Designing a minibinder for ribosomal protein uL22

The target is the bacterial large ribosomal subunit protein uL22.

Target sequence: MEYQATTKYIRTSTRKVRLIADAIRGKRVDRAIAILAMTPKIAAEPILKTLLSAIANAKKTVADAHTLGITQIIVMGGPVMKRFHAVSRGMAHAYKKRMTHVKIVIEEKGDQPSSKAGK

Starting binder sequence: DDEEEEEERYIEAALALSSKVLSALFSSGDDDEESREIARAYEALRRRILRAIRNGEIDPEAVLRALQ

Computed backbone of the complex, before any changes:
Amino acid sequence: MEYQATTKYIRTSTRKVRLIADAIRGKRVDRAIAILAMTPKIAAEPILKTLLSAIANAKKTVADAHTLGITQIIVMGGPVMKRFHAVSRGMAHAYKKRMTHVKIVIEEKGDQPSSKAGK
Amino acid sequence: DDEEEEEERYIEAALALSSKVLSALFSSGDDDEESREIARAYEALRRRILRAIRNGEIDPEAVLRALQ
Repeated sequence: MEYQATTKYIRTSTRKVRLIADAIRGKRVDRAIAILAMTPKIAAEPILKTLLSAIANAKKTVADAHTLGITQIIVMGGPVMKRFHAVSRGMAHAYKKRMTHVKIVIEEKGDQPSSKAGK
Repeated sequence: DDEEEEEERYIEAALALSSKVLSALFSSGDDDEESREIARAYEALRRRILRAIRNGEIDPEAVLRALQ
């Protein structure tokens, strides 16, 4: 089962959000929360909120959140400009900067005894 | 001890806080006060960690590597 959440209007560039997303992609949610706490970037806060929302959606089905892992993080920027008609490269301008959207997909991970048994 | 042990202490604190955050989310009862306390603890720990990184007390890349 997959669970997901999306946050819009992150006031940080798509590149900065993607860097943080790359750091947590594929991690279990407990690791991801800790990584976000240790990340010295302002974009870590909205990513955490998105992750917590996805985890909250999972609680209806999942008995233990520690079994959840991040399978996808999709970082999207909004349109840089809405009216691109008849403008040259140097005259293009963005009407909708700061429309970075992040979608986090989490899934129950299978039991990995070697990792857990390593205590 | 040395700086690597201090980094492990912060990593353990972050993981413990992560576990508390998850427990609060999975609480079936009324969790408004617990959720606010945990959010404050998360923010306080995050500020302490960021200060330690700024002061050179811990290496952020080493910590992030250990959490991966």

Every structure and binding effect described here is computed, and nothing has been measured.

1. Problem: With the starting binder as the template, what happens with glutamine in place of Phe26, methionine in place of Tyr42, isoleucine in place of Val63 and tryptophan in place of Gln68? Solution: Predicted binding is reduced, so the template stays. Its Phe26, on helix 1, lies against target Ile55, Lys59 and the loop from Val62 to Ala65, while its Tyr42, on helix 2, hydrogen-bonds to target Ala37's backbone. The new design cannot be placed reliably on the target. Losing these rings may matter, but no replacement is isolated.

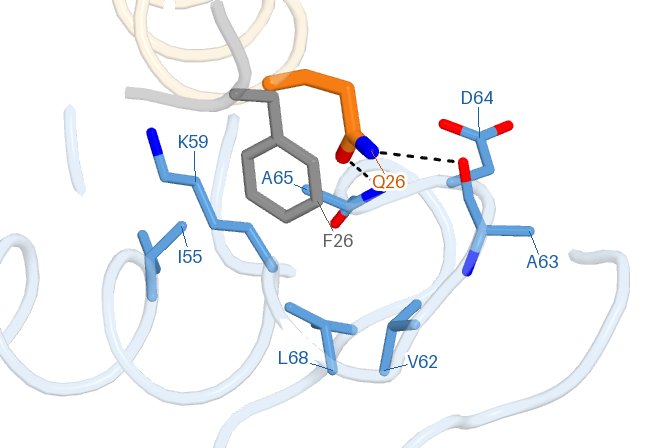
Glutamine (orange) in place of binder Phe26 (gray), with target residues including Ile55, Lys59 and Ala65 in blue. In every panel, a dashed line is a polar contact in that particular model; the text counts only contacts that most of the models share.

2. Problem: What about valine in place of Ile11 and aspartate in place of Ser23 in the binder? Solution: The pair is expected to help, and this design becomes the template. Both sit on helix 1. Position 11 makes no lasting contact before or after, whereas Asp23 gains a hydrogen bond to target His66. A carboxylate reaches farther than serine's hydroxyl and suits a histidine partner, though Val11 could also contribute.

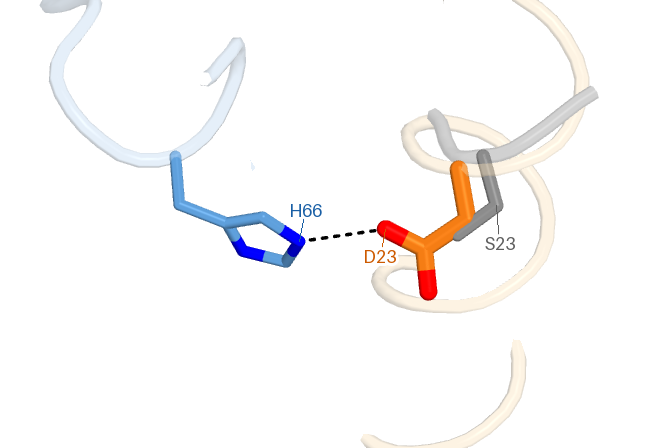
Aspartate in place of binder Ser23, with target His66.

3. Problem: How does the binder fare with leucine in place of both Phe26 and Tyr42, and histidine in place of both Leu50 and Val63? Solution: Predicted binding is greatly reduced, and the design is dropped. Besides losing both aromatic contacts, it puts polar rings where Leu50 meets target Pro40 and Val63 meets target Met38. No dependable complex emerges to show which change matters most.

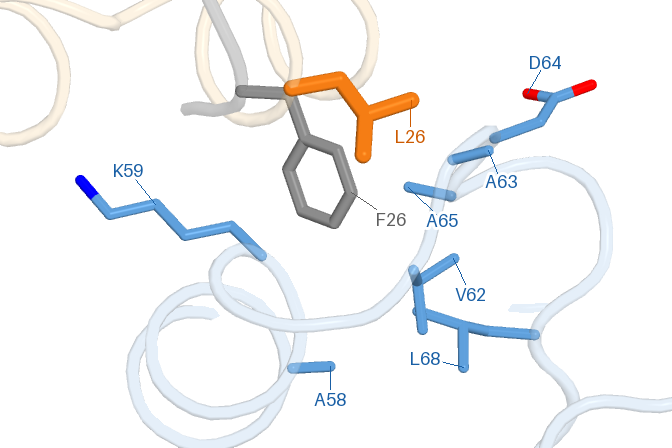
Leucine in place of binder Phe26, with target Lys59 and Val62 through Ala65.

4. Problem: What does glutamate in place of binder Arg46 do? Solution: It is predicted to impair binding severely, so arginine stays. From helix 2, Arg46 hydrogen-bonds to the backbone of target Leu36, Thr39 and Lys41. Glutamate's side chain cannot donate hydrogen bonds to backbone carbonyls, which may be why this design finds no convincing position.

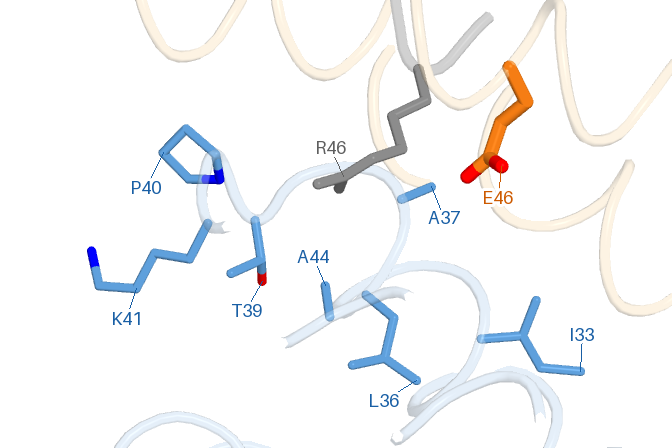
Glutamate in place of binder Arg46, overlaid on the template's pose near target Leu36, Thr39 and Lys41.

5. Problem: What follows from tyrosine in place of binder Leu22? Solution: This is expected to hurt badly, and leucine is kept. On helix 1, Leu22 nestles among target Val29, Asp30, Ile33, Ile55, Ala65 and His66. The new design's placement is uncertain, but a rigid ring with a polar tip probably fits this largely hydrophobic pocket poorly.

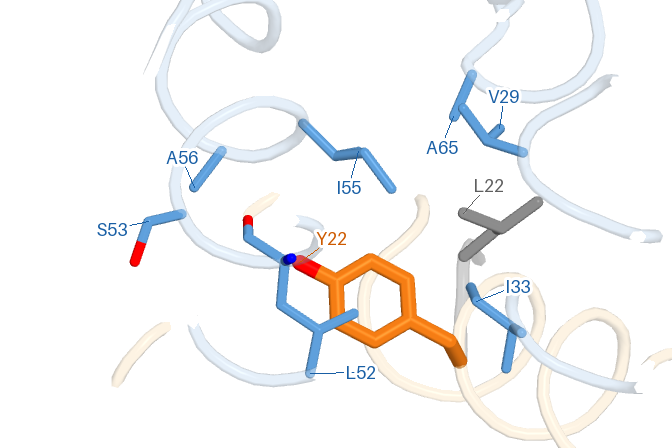
Tyrosine in place of binder Leu22, overlaid on the template's pose near target Val29, Ile33 and Ile55.

6. Problem: And alanine in place of binder Tyr42? Solution: Predicted binding is reduced, and the template stands. Tyr42 rests against target Ile33, Ala37 and Leu48 and hydrogen-bonds to Ala37's backbone. A methyl group cannot make that bond and presumably leaves a gap, although the new contacts cannot be trusted.

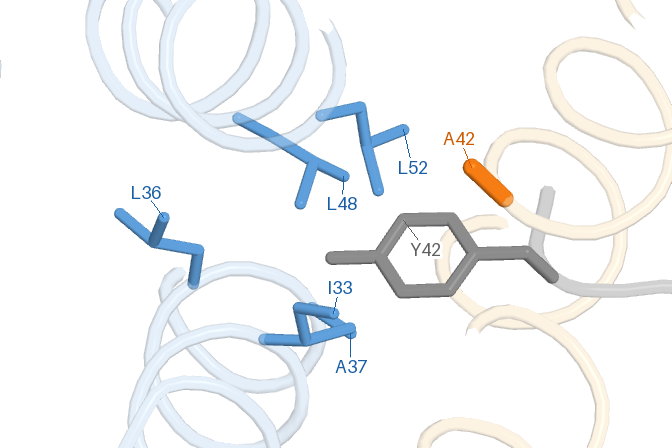
Alanine in place of binder Tyr42, with target Ile33, Ala37 and Leu48.

7. Problem: What if the binder has valine in place of Leu15, phenylalanine in place of Leu22, histidine in place of Leu67 and leucine in place of Gln68? Solution: The set is predicted to impair binding greatly and is discarded. In the template, Leu15 touches target Ala34, Leu67 covers target Ala34 and Ile35, and Gln68 grazes target Lys27. No clear arrangement replaces this one. A ring at position 22 may again crowd the pocket, but the other replacements could share the blame.

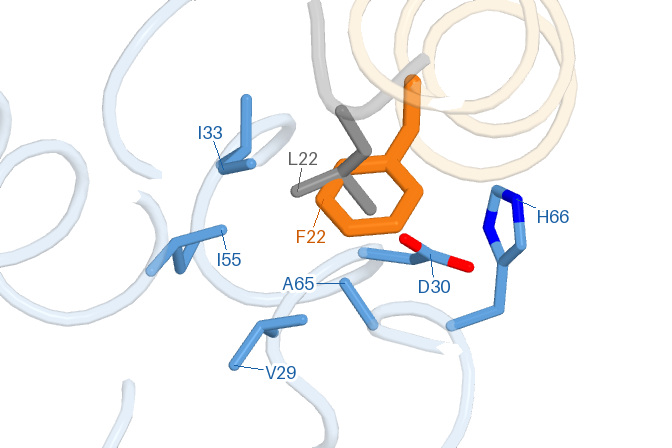
Phenylalanine in place of binder Leu22, with target Val29, Ile33 and Ile55.

8. Problem: What is the effect of phenylalanine in place of binder Leu15? Solution: Predicted binding is sharply reduced, so leucine remains. This helix 1 residue contacts only target Ala34, yet replacing it leaves the binder without a reliable placement. Perhaps the helices lie too close here to admit a ring.

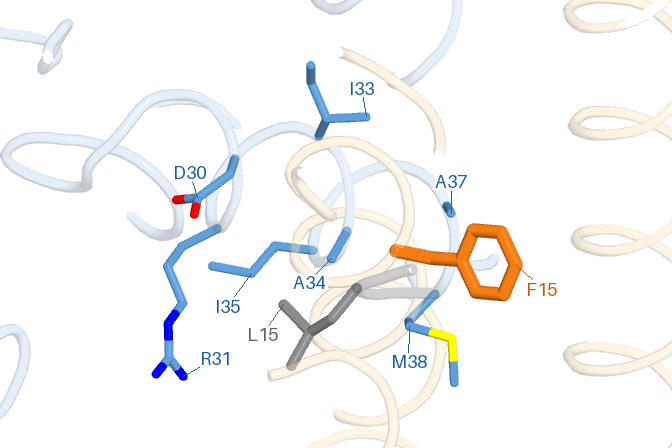
Phenylalanine in place of binder Leu15, overlaid on the template's pose near target Asp30, Arg31 and Ala34.

9. Problem: What is the effect of alanine in place of binder Val63? Solution: Predicted binding is greatly improved, making this the template. On helix 3, valine presses against target Met38, which alanine only brushes. Binder Tyr10 and Leu64 now reach Met38 while binder Ala14 loses it, and binder Pro60 meets target Pro40. The smaller side chain seems to let its neighbours settle around the methionine.

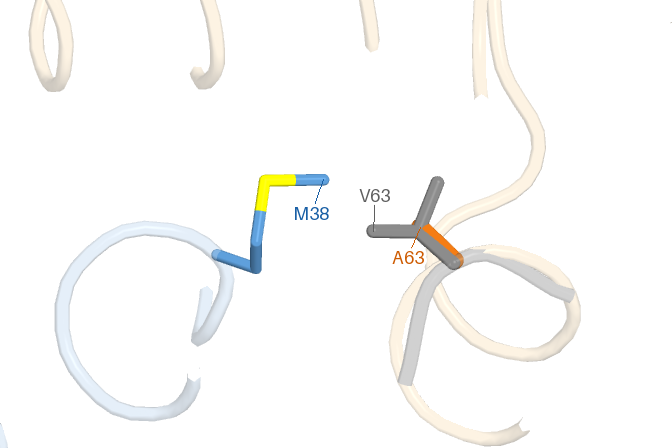
Alanine in place of binder Val63, with target Met38.

10. Problem: How does the binder respond to tyrosine in place of Ile49, serine in place of Leu50, arginine in place of Pro60 and methionine in place of Leu64? Solution: Together they are predicted to improve binding, and all enter the template. On helix 2, Tyr49 spans target Ala34, Ala37 and Met38, where isoleucine reaches only Met38, and Ser50 gives up target Pro40. On helix 3, Arg60 trades Pro40 for Met38, and Met64 retains target Ile35 and Met38. Binder Ile38 also gains target Lys49, while binder Ala14 and Leu15 lose Ala34. Tyrosine's broader cover may help, but it is not tested alone.

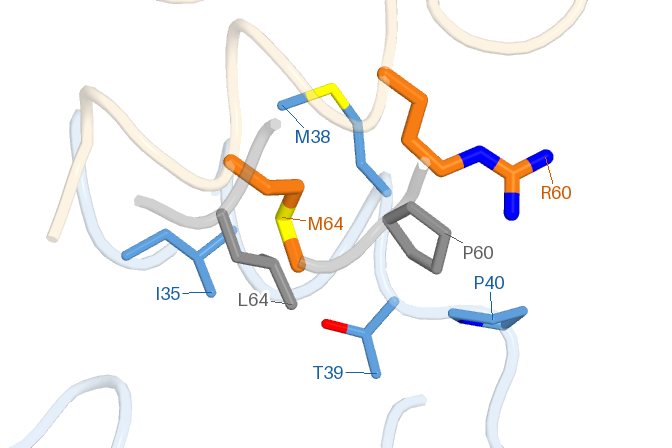
Methionine in place of binder Leu64 and arginine in place of Pro60, with target Ile35, Met38 and Pro40.

11. Problem: What comes of a binder with aspartate in place of Ser18, tyrosine in place of Arg60, isoleucine in place of Met64 and leucine in place of Ala66? Solution: These are expected to hurt considerably, and none is kept. Ser18, on helix 1, fits against target Asp30 and Ile33 and hydrogen-bonds to that aspartate's backbone. A second carboxylate could be repelled there, but with several replacements and no settled complex, that remains a guess.

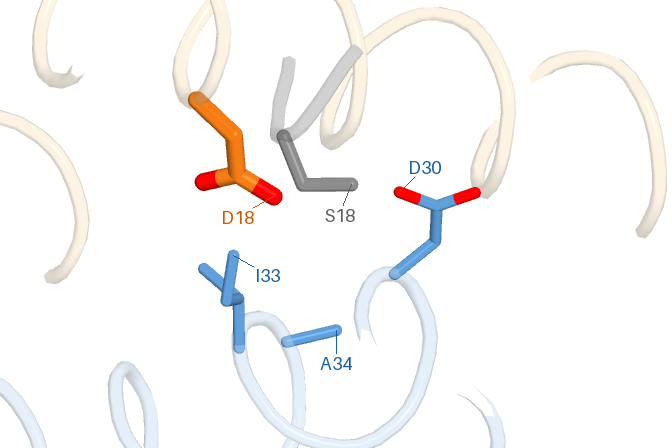
Aspartate in place of binder Ser18, with target Asp30, Ile33 and Ala34.

12. Problem: What if the binder carries methionine in place of Leu22, phenylalanine in place of both Leu25 and Leu45, and asparagine in place of Arg60? Solution: Predicted binding is much reduced, and the template holds. Met22 loses target Asp30 and Ile55. Phe25 gains target Leu52 and Ala56 but loses a backbone hydrogen bond to target Lys59. Phe45 leaves target Ile33, Leu48 and Leu52 for Ala37 and Met38, and Asn60 only skims Met38. The bulkier side chains may shift the helices out of their snug fit.

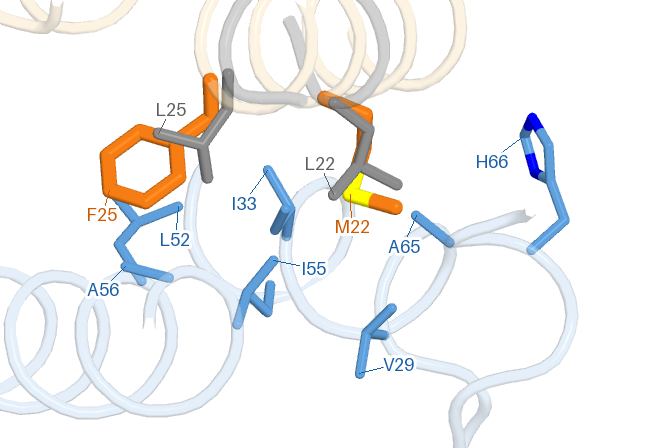
Methionine in place of binder Leu22 and phenylalanine in place of Leu25, with target Ile33, Leu52 and Ile55.

13. Problem: How about alanine in place of Phe26, serine in place of Glu34, and isoleucine in place of both Arg60 and Ala63 in the binder? Solution: This combination is predicted to impair binding heavily and is set aside. It removes the ring lying along the target loop, shortens a side chain that hydrogen-bonds to target Ser53, and restores bulk at position 63 beside target Met38. Any of these could contribute, and the modelled complex is too uncertain to separate them.

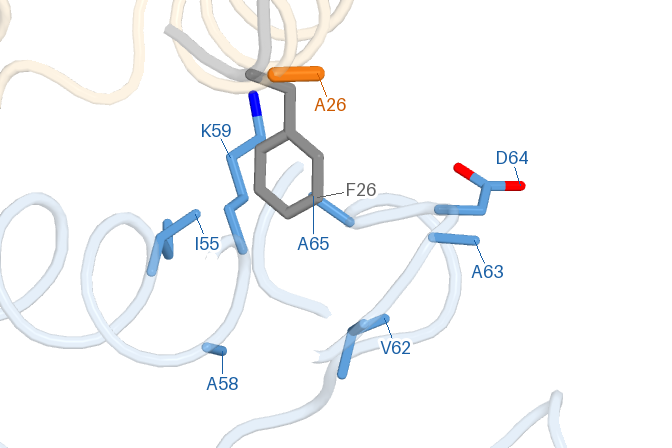
Alanine in place of binder Phe26, with target Ile55, Lys59 and Val62 through Ala65.

14. Problem: What do tyrosine in place of Ser18, glutamate in place of both Gly29 and Tyr42, and asparagine in place of Ile38 do to the binder? Solution: They are expected to hurt a great deal, so the template is retained. Its Gly29 grazes target Lys59, its Ile38 contacts target Lys49, Leu52 and Ser53, and its Tyr42 now lies against target Glu45, Leu48 and Lys49. The design has no well-defined bound position. Crowding at 18, lost hydrophobic contact at 38 and repulsion from target Glu45 are all plausible causes.

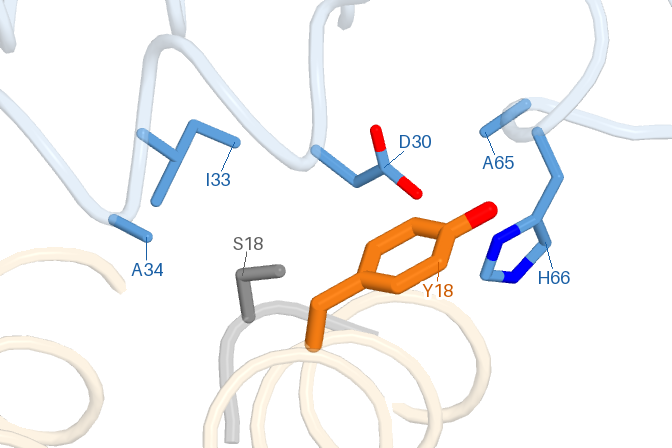
Tyrosine in place of binder Ser18, overlaid on the template's pose near target Asp30, Ile33 and Ala34.

15. Problem: What happens to the binder with leucine in place of Phe26, aspartate in place of Gly29, methionine in place of Ala63 and isoleucine in place of Leu67? Solution: Predicted binding is strongly reduced, and nothing carries forward. Leu26 loses target Ile55, Val62 and Ala63, while Ile67 loses both its packing and its backbone hydrogen bond with target Arg31. Asp29 still only grazes target Lys59, and Met63 still meets target Met38. The thinner contacts at 26 and 67 offer a likely, unproven explanation.

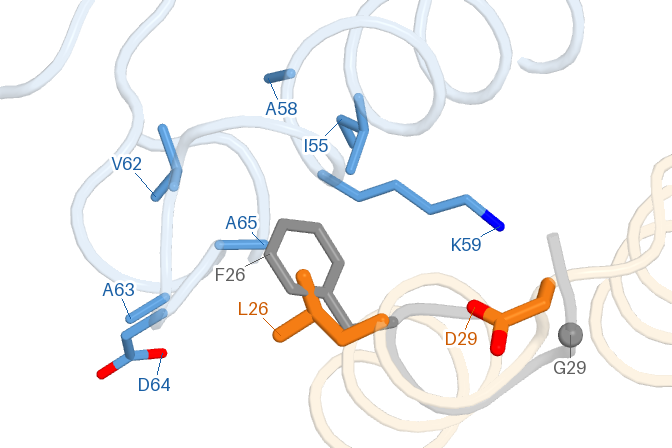
Leucine in place of binder Phe26 and aspartate in place of Gly29, with target Ile55, Lys59 and Ala65.

16. Problem: And isoleucine in place of Val21 with leucine in place of Asp30 in the binder? Solution: The pair is predicted to impair binding substantially and is not adopted. Ile21, on helix 1, gains a contact with target Ile33, while loop position 30 makes no lasting contact either way. Elsewhere, binder Val11 and Ala14 gain target Met38, and binder Ile38 loses target Lys49 and Leu52. The binder may tilt, though these contacts do not clearly explain so large a drop.

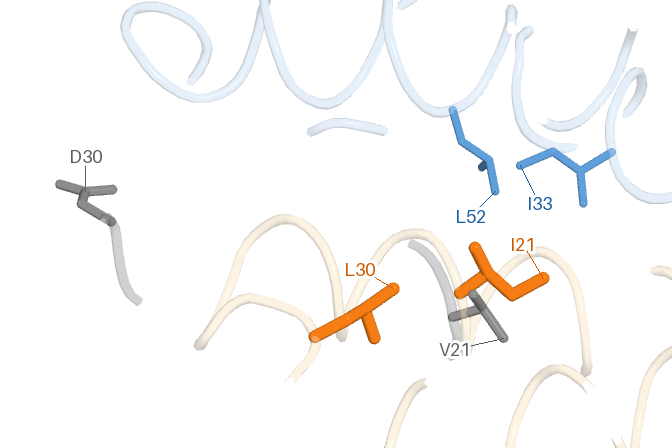
Isoleucine in place of binder Val21 and leucine in place of binder Asp30, with target Ile33 and Leu52.

17. Problem: What does aspartate in place of binder Glu37 do? Solution: It is expected to hurt, so glutamate stays. From helix 2, Glu37 forms a salt bridge with target Lys59, which Asp37 hardly reaches. The charge is the same, suggesting that glutamate's extra carbon supplies the necessary length.

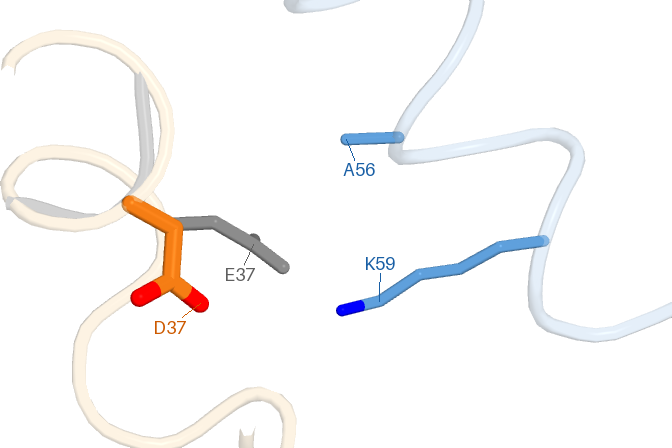
Aspartate in place of binder Glu37, with target Ala56 and Lys59.

The best overall is design 10, whose predicted binding is greatly improved over the start and whose interface is modelled with confidence. It carries Val11, Asp23, Tyr49, Ser50, Arg60, Ala63 and Met64.

Final binder sequence: DDEEEEEERYVEAALALSSKVLDALFSSGDDDEESREIARAYEALRRRYSRAIRNGEIDREAAMRALQ

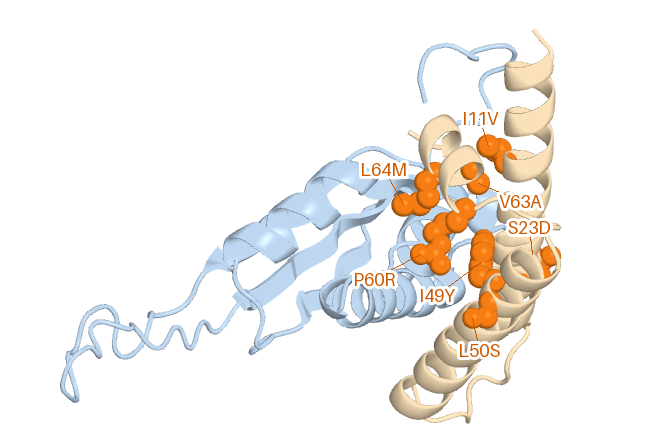
The final complex, with the target pale blue, the binder pale orange and side chains that differ from the start as orange spheres.

The predictions favor a closely fitted hydrophobic face on the binder. On helix 1, that means leucine at 15, 22 and 25, a small serine at 18 beside target Asp30, and phenylalanine at 26 against target Ile55 and the adjoining loop. On helix 2, Ile38, Tyr42 and Leu45 cover the surface around target Leu48 and Leu52. Binder Tyr49, Arg60 and Met64 surround target Met38, where a small alanine at 63 is favored, and binder Leu67 meets target Arg31 and Ile35.

The favored polar residues are arginine at 46 and glutamate at 37, which is long enough to reach target Lys59, with Asp23 as a possible help at target His66. The clearest things to avoid are aromatic rings at 15 or 22, a negative charge at 46, shorter side chains at 37 or 42, and added bulk at 63.